# Editing a minibinder against CheW

A helical leucine on the chemotaxis protein CheW from Bacillota offered a binder both a nonpolar side chain to cover and a backbone to hydrogen-bond with. Variants of a 94-residue minibinder were ranked against the site around it, each compared with the best design so far, called the reference. All structures and binding outcomes here were computed, not measured in an assay.

Target sequence: MNEQKFVIFRLETEEYALDILKVQGIERMLPITRVPKTPNFVEGVCNLRGSIVPVVDLRQRFNLPKKENDDNTRIIVVSLADVKVGLIVDSANDVITLKSEDIEPTPSVIDSIDTKFISGVGKLGERLIIILDLEKILNKEEIVEIKEIEK

Starting binder sequence: SEQERIVDEMLRLIDEYQENVGVESFIRRVAREFGVQIGEIDAEEVNDPDRVNFFLDEDGRVAVVLRIPGQENQIVDPPAQEFLRFLRELARQQ

Here is the predicted structure of the unmutated complex.
Amino acid sequence: MNEQKFVIFRLETEEYALDILKVQGIERMLPITRVPKTPNFVEGVCNLRGSIVPVVDLRQRFNLPKKENDDNTRIIVVSLADVKVGLIVDSANDVITLKSEDIEPTPSVIDSIDTKFISGVGKLGERLIIILDLEKILNKEEIVEIKEIEK
Amino acid sequence: SEQERIVDEMLRLIDEYQENVGVESFIRRVAREFGVQIGEIDAEEVNDPDRVNFFLDEDGRVAVVLRIPGQENQIVDPPAQEFLRFLRELARQQ
């Protein structure tokens, strides 16, 4: 009851976590069709088993240096307000369980990203994992804009 | 990679069962096998393969997520070989 499961992914040298209940799946890179006049962190759309899914580059969303995709690059498909969104990350291949006692409140400063995106920091042995608040990564207006990308 | 083969087989077995029998039936079989309490299911509302997802972890377990409309999502985390054996048994019965 005091345990929570997370999908773990990496951006640069840091590990991040998303609530597994918000994750629909993890895909290898799919062909992306660019959509003009979208925010710079929106890469475009991809076709996921017949569904058109908007794709967001998390490095760009977090103002991190760009990285070329490689064989480790993954798309994490999440569910936000009944909309599927793909998140491009450097790698994603782990699932962990954290007890609530191993999750600490967000510190006031984290060098890698703005703390407004963070709900907490988890400890797993010597690993420190940045737990993201998925609803803060994309605000309500951005979700509406992304939903209008249907084709 | 052995883990990639295991994941591919699990995906195939799940997809085949859901296509041939149905997503509602699969949810009920998983819940029964692994001891998860679930409420009533509206078969038309759960007719979506995304209602059941799984994630293999490094410790050789699998997190199986059941997404039933109107209820809290449920997670079971059996050993991966136990889940695979269950899926193979389901395939034999049809």

In the starting model, binder Phe55 rested on target Val7, Ile20, Val23 and Val95. Binder Val65 also met target Ile20, while binder Asn73 and Ile75 covered that leucine, Leu21. Hydrogen bonds and salt bridges accompanied these contacts.

## D50E and R67L

Introducing D50E and R67L weakened predicted binding. Both edits lay in binder loops, where Asp50 had formed a salt bridge with target Lys84 and Arg67 had hydrogen-bonded to the backbone of target Leu21 and Val23. The variant could not be placed reliably. Glutamate keeps its predecessor's charge, whereas a leucine side chain cannot donate hydrogen bonds, so R67L was the likelier cause, though it was not isolated.

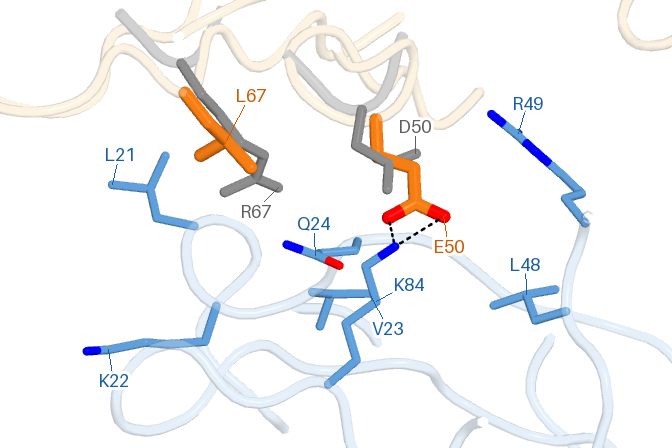
D50E and R67L near target Leu21, Val23 and Lys84, with old side chains gray, new ones orange and target residues blue. Each close-up shows one of several predicted models, with close polar atoms joined by dashes; only those that persist from model to model count as bonds in the text.

## A63V and R67A

The A63V, R67A mutant was expected to bind less avidly than the reference. Ala63, on the binder's second strand, had only grazed target Lys5 and Ile20. Valine added bulk there, while alanine at 67 removed the group that reached the target backbone. No dependable complex emerged, and either edit could have been responsible.

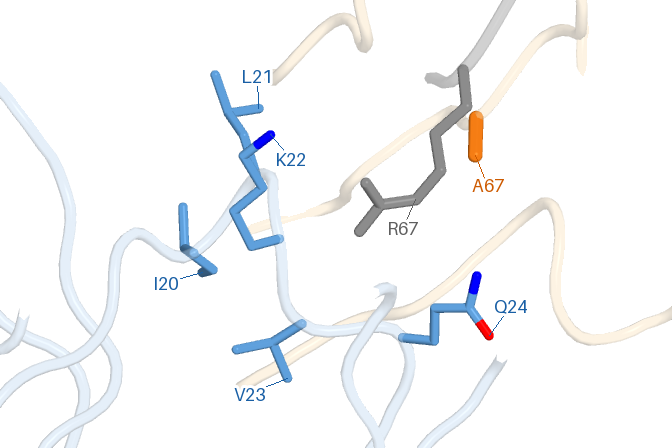
R67A beside target Ile20, Leu21 and Val23.

## R67K

For R67K alone, the computed verdict was an impaired binder. Lysine kept the positive charge, yet the arrangement in which binder Arg67 bonded to target Leu21 and Val23 gave way to an uncertain placement. This suggested that geometry mattered: arginine's flat guanidinium group can span neighbouring backbone carbonyls in a way that lysine's single amine matches poorly.

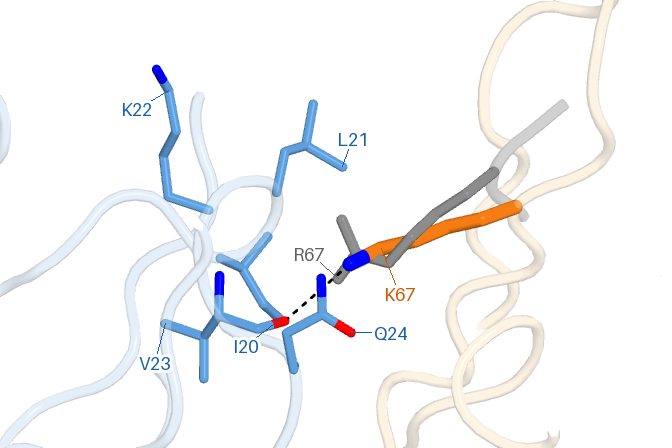
R67K beside target Leu21, Lys22 and Val23.

## N53L and D57Y

Relative to the reference, N53L with D57Y made a poorer predicted binder. On the binder's first strand, Asn53 had lain against target Gln24 and hydrogen-bonded to its backbone, and Asp57 had leaned on target Val95. Leucine lacks the bonding amide, and tyrosine may have been too large, but without a trustworthy model these effects could not be separated.

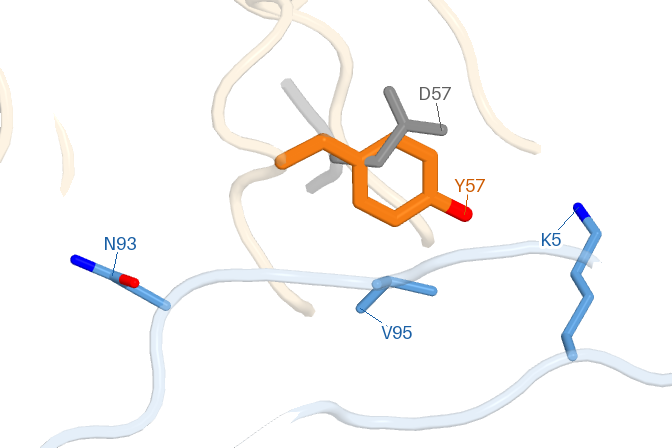
D57Y near target Lys5, Asn93 and Val95.

## I75E and D77E

The I75E, D77E mutant looked like a step backward in the predictions. Ile75, on the binder's third strand, had covered target Lys5 and Leu21, and Asp77 in the following loop had paired with that lysine's charge. The new contacts were unresolved. A carboxylate is costly to bury against leucine, and the longer acid at 77 may also have shifted the salt bridge.

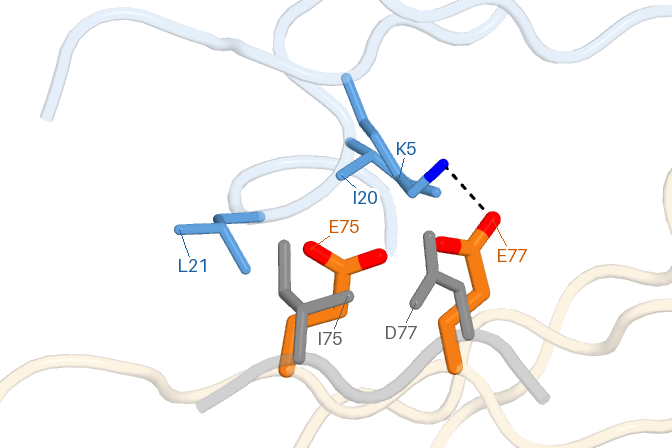
I75E and D77E near target Lys5, Ile20 and Leu21.

## A63W

The A63W variant showed poorer predicted binding. The light contact of binder Ala63 with target Lys5 and Ile20 might have suggested a cavity to fill, but with tryptophan the binder found no convincing position. The gap was probably too narrow for an indole ring.

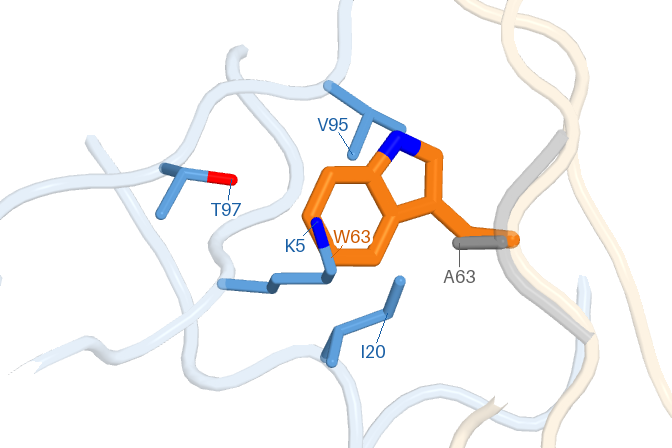
A63W, with the variant laid onto the earlier design's pose, near target Lys5, Ile20, Val95 and Thr97.

## D77Y

When D77Y was introduced, modelled binding weakened. Binder Asp77 had both touched target Lys5 and formed a salt bridge with it. Tyrosine can lie along a lysine but cannot balance its charge. Although the variant's placement was uncertain, the result pointed to a preference for a short acid here.

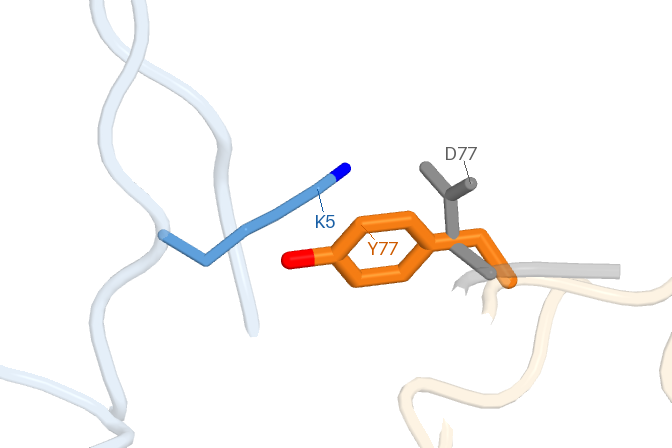
D77Y beside target Lys5.

## D57G

The D57G mutant was predicted to bind far more avidly than the reference. Binder Asp57 had pressed on target Val95, whereas glycine only brushed Asp94 and Val95, and neighbouring binder Glu58 gained a backbone hydrogen bond to target Asp94. Removing a carboxylate from a nonpolar contact near another acid plausibly relieved a penalty, and glycine may have let the backbone approach more closely. D57G was carried forward in the new reference.

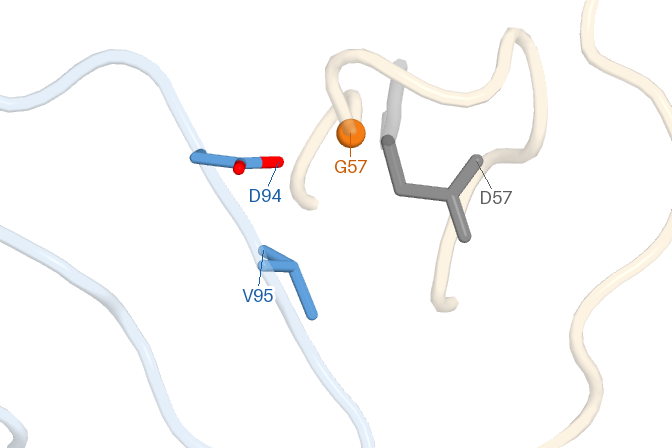
D57G beside target Asp94 and Val95.

## D50N and L56V

The D50N, L56V variant was judged an impaired binder in the computation. Binder Asp50 had formed salt bridges with target Arg49 and Lys84 in this reference, but neutral asparagine merely skimmed them and Gln24. On the first strand, Val56 kept the same faint contacts as leucine with target Asn93, Asp94 and Val95. The lost charge seemed the likelier cause, and a new hydrogen bond from binder Gln3 to the target's Asn93 backbone did not compensate.

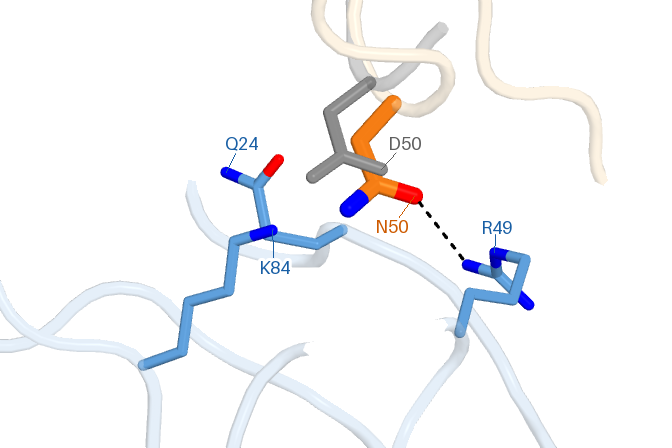
D50N near target Gln24, Arg49 and Lys84.

## F55L and R67Y

Compared with the reference, F55L and R67Y made a far poorer predicted binder. Binder Phe55 had spread across target Val7, Ile20, Val23, Gly25, Ile26 and Val95, a patch that leucine would probably cover less fully. Tyrosine at 67 was also unlikely to reproduce arginine's bonds to the target backbone. No reliable structure was available to divide the blame.

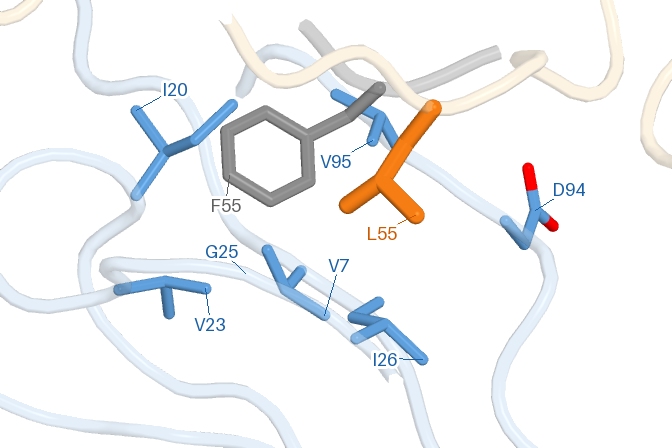
F55L among target Val7, Ile20, Val23, Ile26 and Val95.

## E16D and A63W

Together, E16D and A63W looked like a large step backward in predicted binding. Glu16, on the binder's first helix, had made no lasting target contact, and Ala63 had lightly met target Ile20 and Val95. The complex became ill-defined. Since A63W had already fared poorly alone, crowding was a reasonable inference, although aspartate can also destabilize a helix.

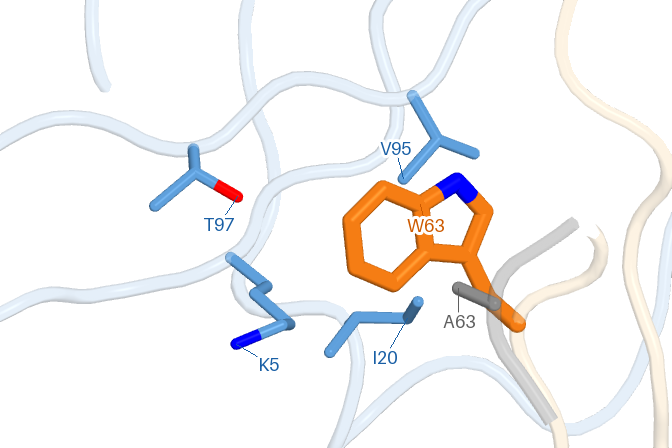
A63W near target Lys5, Ile20, Val95 and Thr97.

## Q3I

The Q3I variant showed poorer computed binding. Gln3, on the binder's first helix, had made glancing contact with target Asn93, and isoleucine kept no consistent contact. So small a change in contacts did not readily explain the result.

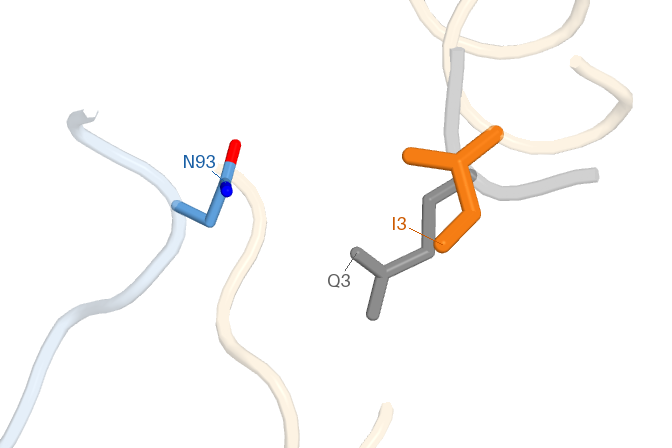
Q3I near target Asn93.

## Q3A

With Q3A introduced, predicted binding stayed about the same, and the reference was retained. Alanine also gave up the faint contact with target Asn93, so that contact appeared dispensable. Isoleucine's penalty may instead have come from its branched shape, which suits a helix less well.

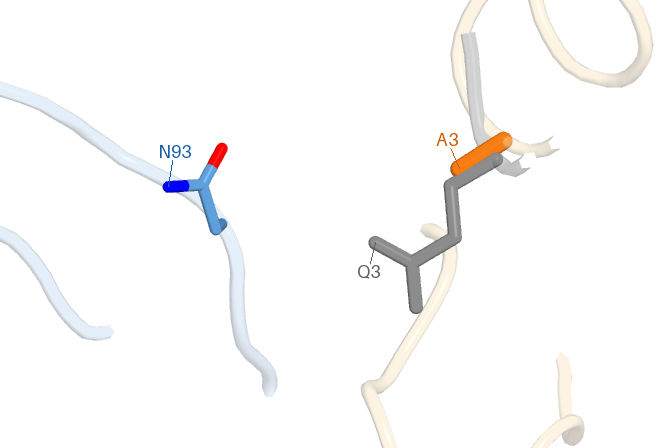
Q3A near target Asn93.

## N53Q and G57Q

The N53Q, G57Q mutant was expected to bind far less avidly than the reference. Lengthening binder Asn53 could have carried its amide past the backbone of target Gln24, while glutamine at 57 restored bulk beside target Asp94 and Val95. Both explanations remained tentative because the binder had no well-defined position.

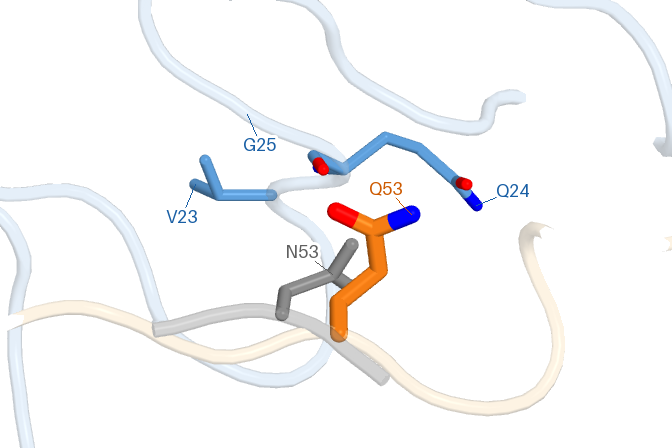
N53Q beside target Val23, Gln24 and Gly25.

## N53Y and F55S

For N53Y with F55S, the predicted verdict was a severely impaired binder. The first strand lost both the amide that bonded to target Gln24 and the ring that covered the nonpolar patch, and no credible complex resulted. Small, polar serine presumably left that patch uncovered, and a new ring at 53 did not rescue it.

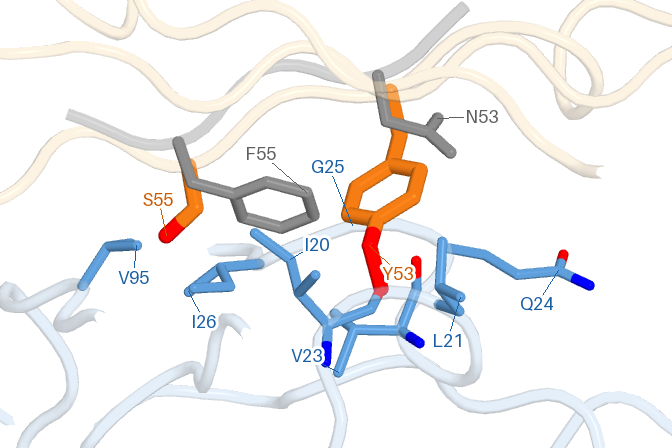
F55S and N53Y near target Ile20, Val23, Gln24, Ile26 and Val95.

## E4D and E58R

Relative to the reference, E4D and E58R made a better predicted binder. Binder loop residue Glu58 had held its negative charge close to target Asp94. Arginine kept the packing and backbone hydrogen bond there and formed salt bridges with target Asp94 and Glu15, although it approached the like charge of target Arg127.

On the binder's first helix, Asp4 preserved Glu4's salt bridge with target Arg74, and Gln3 gained a hydrogen bond to the backbone of target Asn93. Charge reversal offered a plausible explanation, but neither edit was tried alone. Both joined D57G in the reference.

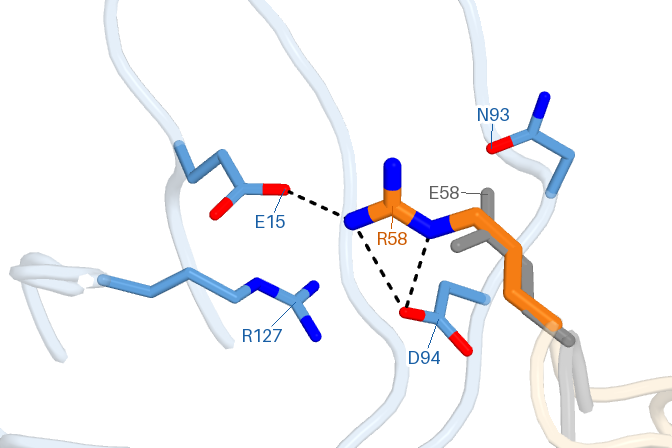
E58R among target Glu15, Asn93, Asp94 and Arg127.

## Q3Y and L11R

The Q3Y, L11R mutant looked like an improvement in the predictions. Binder Tyr3 kept the hydrogen bond to the backbone of target Asn93 and added packing against that residue. Position 11, on the same helix, had no persistent target contact before or after. Binder Arg58 meanwhile lost its salt bridges with target Glu15 and Asp94, along with its unfavorable approach to Arg127. The ring's packing may have helped, but an indirect effect of Arg11 could not be excluded. Both edits were carried forward.

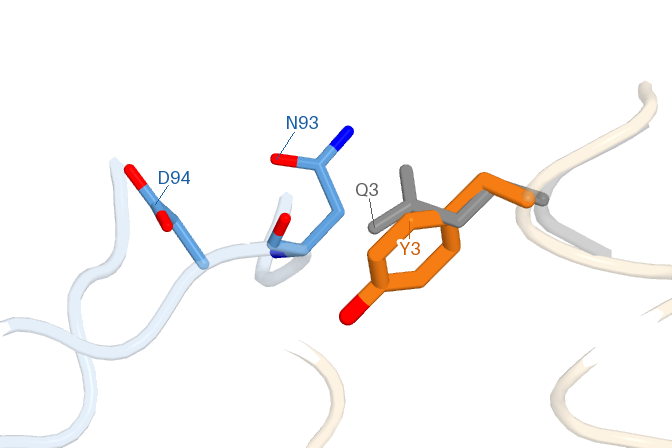
Q3Y beside target Asn93 and Asp94.

## Y3F

The Y3F variant showed essentially unchanged predicted binding. Binder Phe3 still lay against target Asn93 but lacked the hydrogen bond, suggesting that tyrosine's hydroxyl added little. Such a bond may only replace one that water would otherwise make. The reference kept Tyr3.

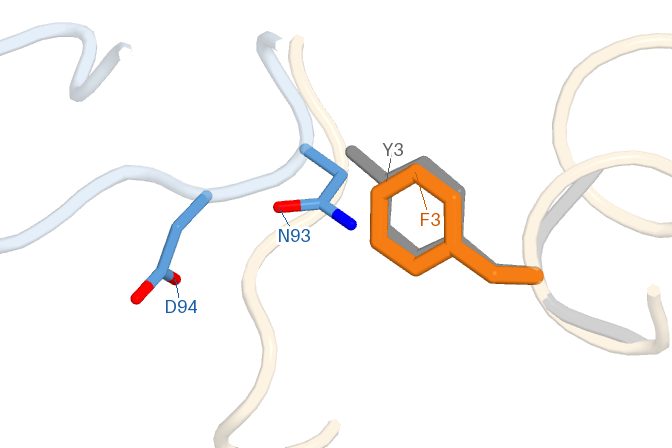
Y3F beside target Asn93 and Asp94.

## The resulting design

The best design overall carried Q3Y, E4D, L11R, D57G and E58R. It ranked far above the start in predicted binding, and its interface was modelled with confidence.

Final binder sequence: SEYDRIVDEMRRLIDEYQENVGVESFIRRVAREFGVQIGEIDAEEVNDPDRVNFFLGRDGRVAVVLRIPGQENQIVDPPAQEFLRFLRELARQQ

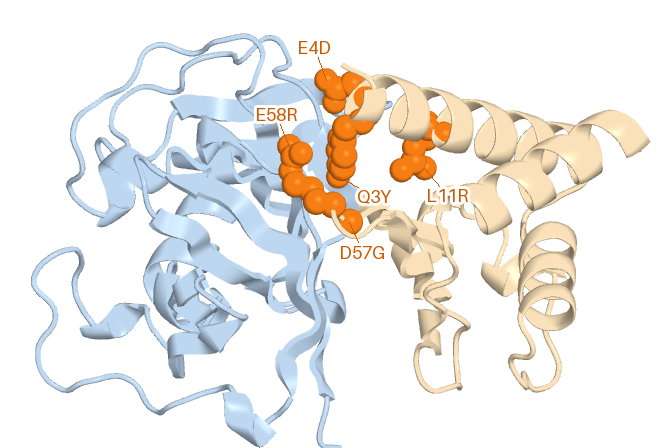
The whole final complex, with the target pale blue, the binder pale orange and side chains that differ from the start as orange spheres.

## What CheW wants from a binder

The predictions favored a nonpolar centre, with binder Phe55 on the patch around target Ile20, Val23 and Val95, supported by binder Val65 and Ile75. Beside it, they favored polar side chains that reached the target's backbone: Asn53 for target Gln24, and Arg67 for target Leu21 and Val23. Even lysine did not substitute at 67, while the evidence for 53, 55 and 75 came only from paired edits, and Val65 was never varied.

Around this centre, the models favored acids facing the target's basic residues. In the best design, binder Asp4, Asp8, Asp50 and Asp77 paired with target Arg74, Arg28, Lys84 and Lys5, respectively. Near target Asn93, Asp94 and Val95, the preference was instead for glycine at 57, the clearest single gain. Paired edits also supported arginine at 58, which ended up hydrogen-bonded to target Asn93 and Asp94, and an aromatic ring at 3, where tyrosine and phenylalanine served about equally.

The predictions argued against bulk at binder positions 57 and 63, isoleucine at 3, acids close to target Asp94, and removal of the charge at 50 or 77. They also disfavored variants that shrank Phe55, put a charge at 75, or replaced Asn53 or Arg67.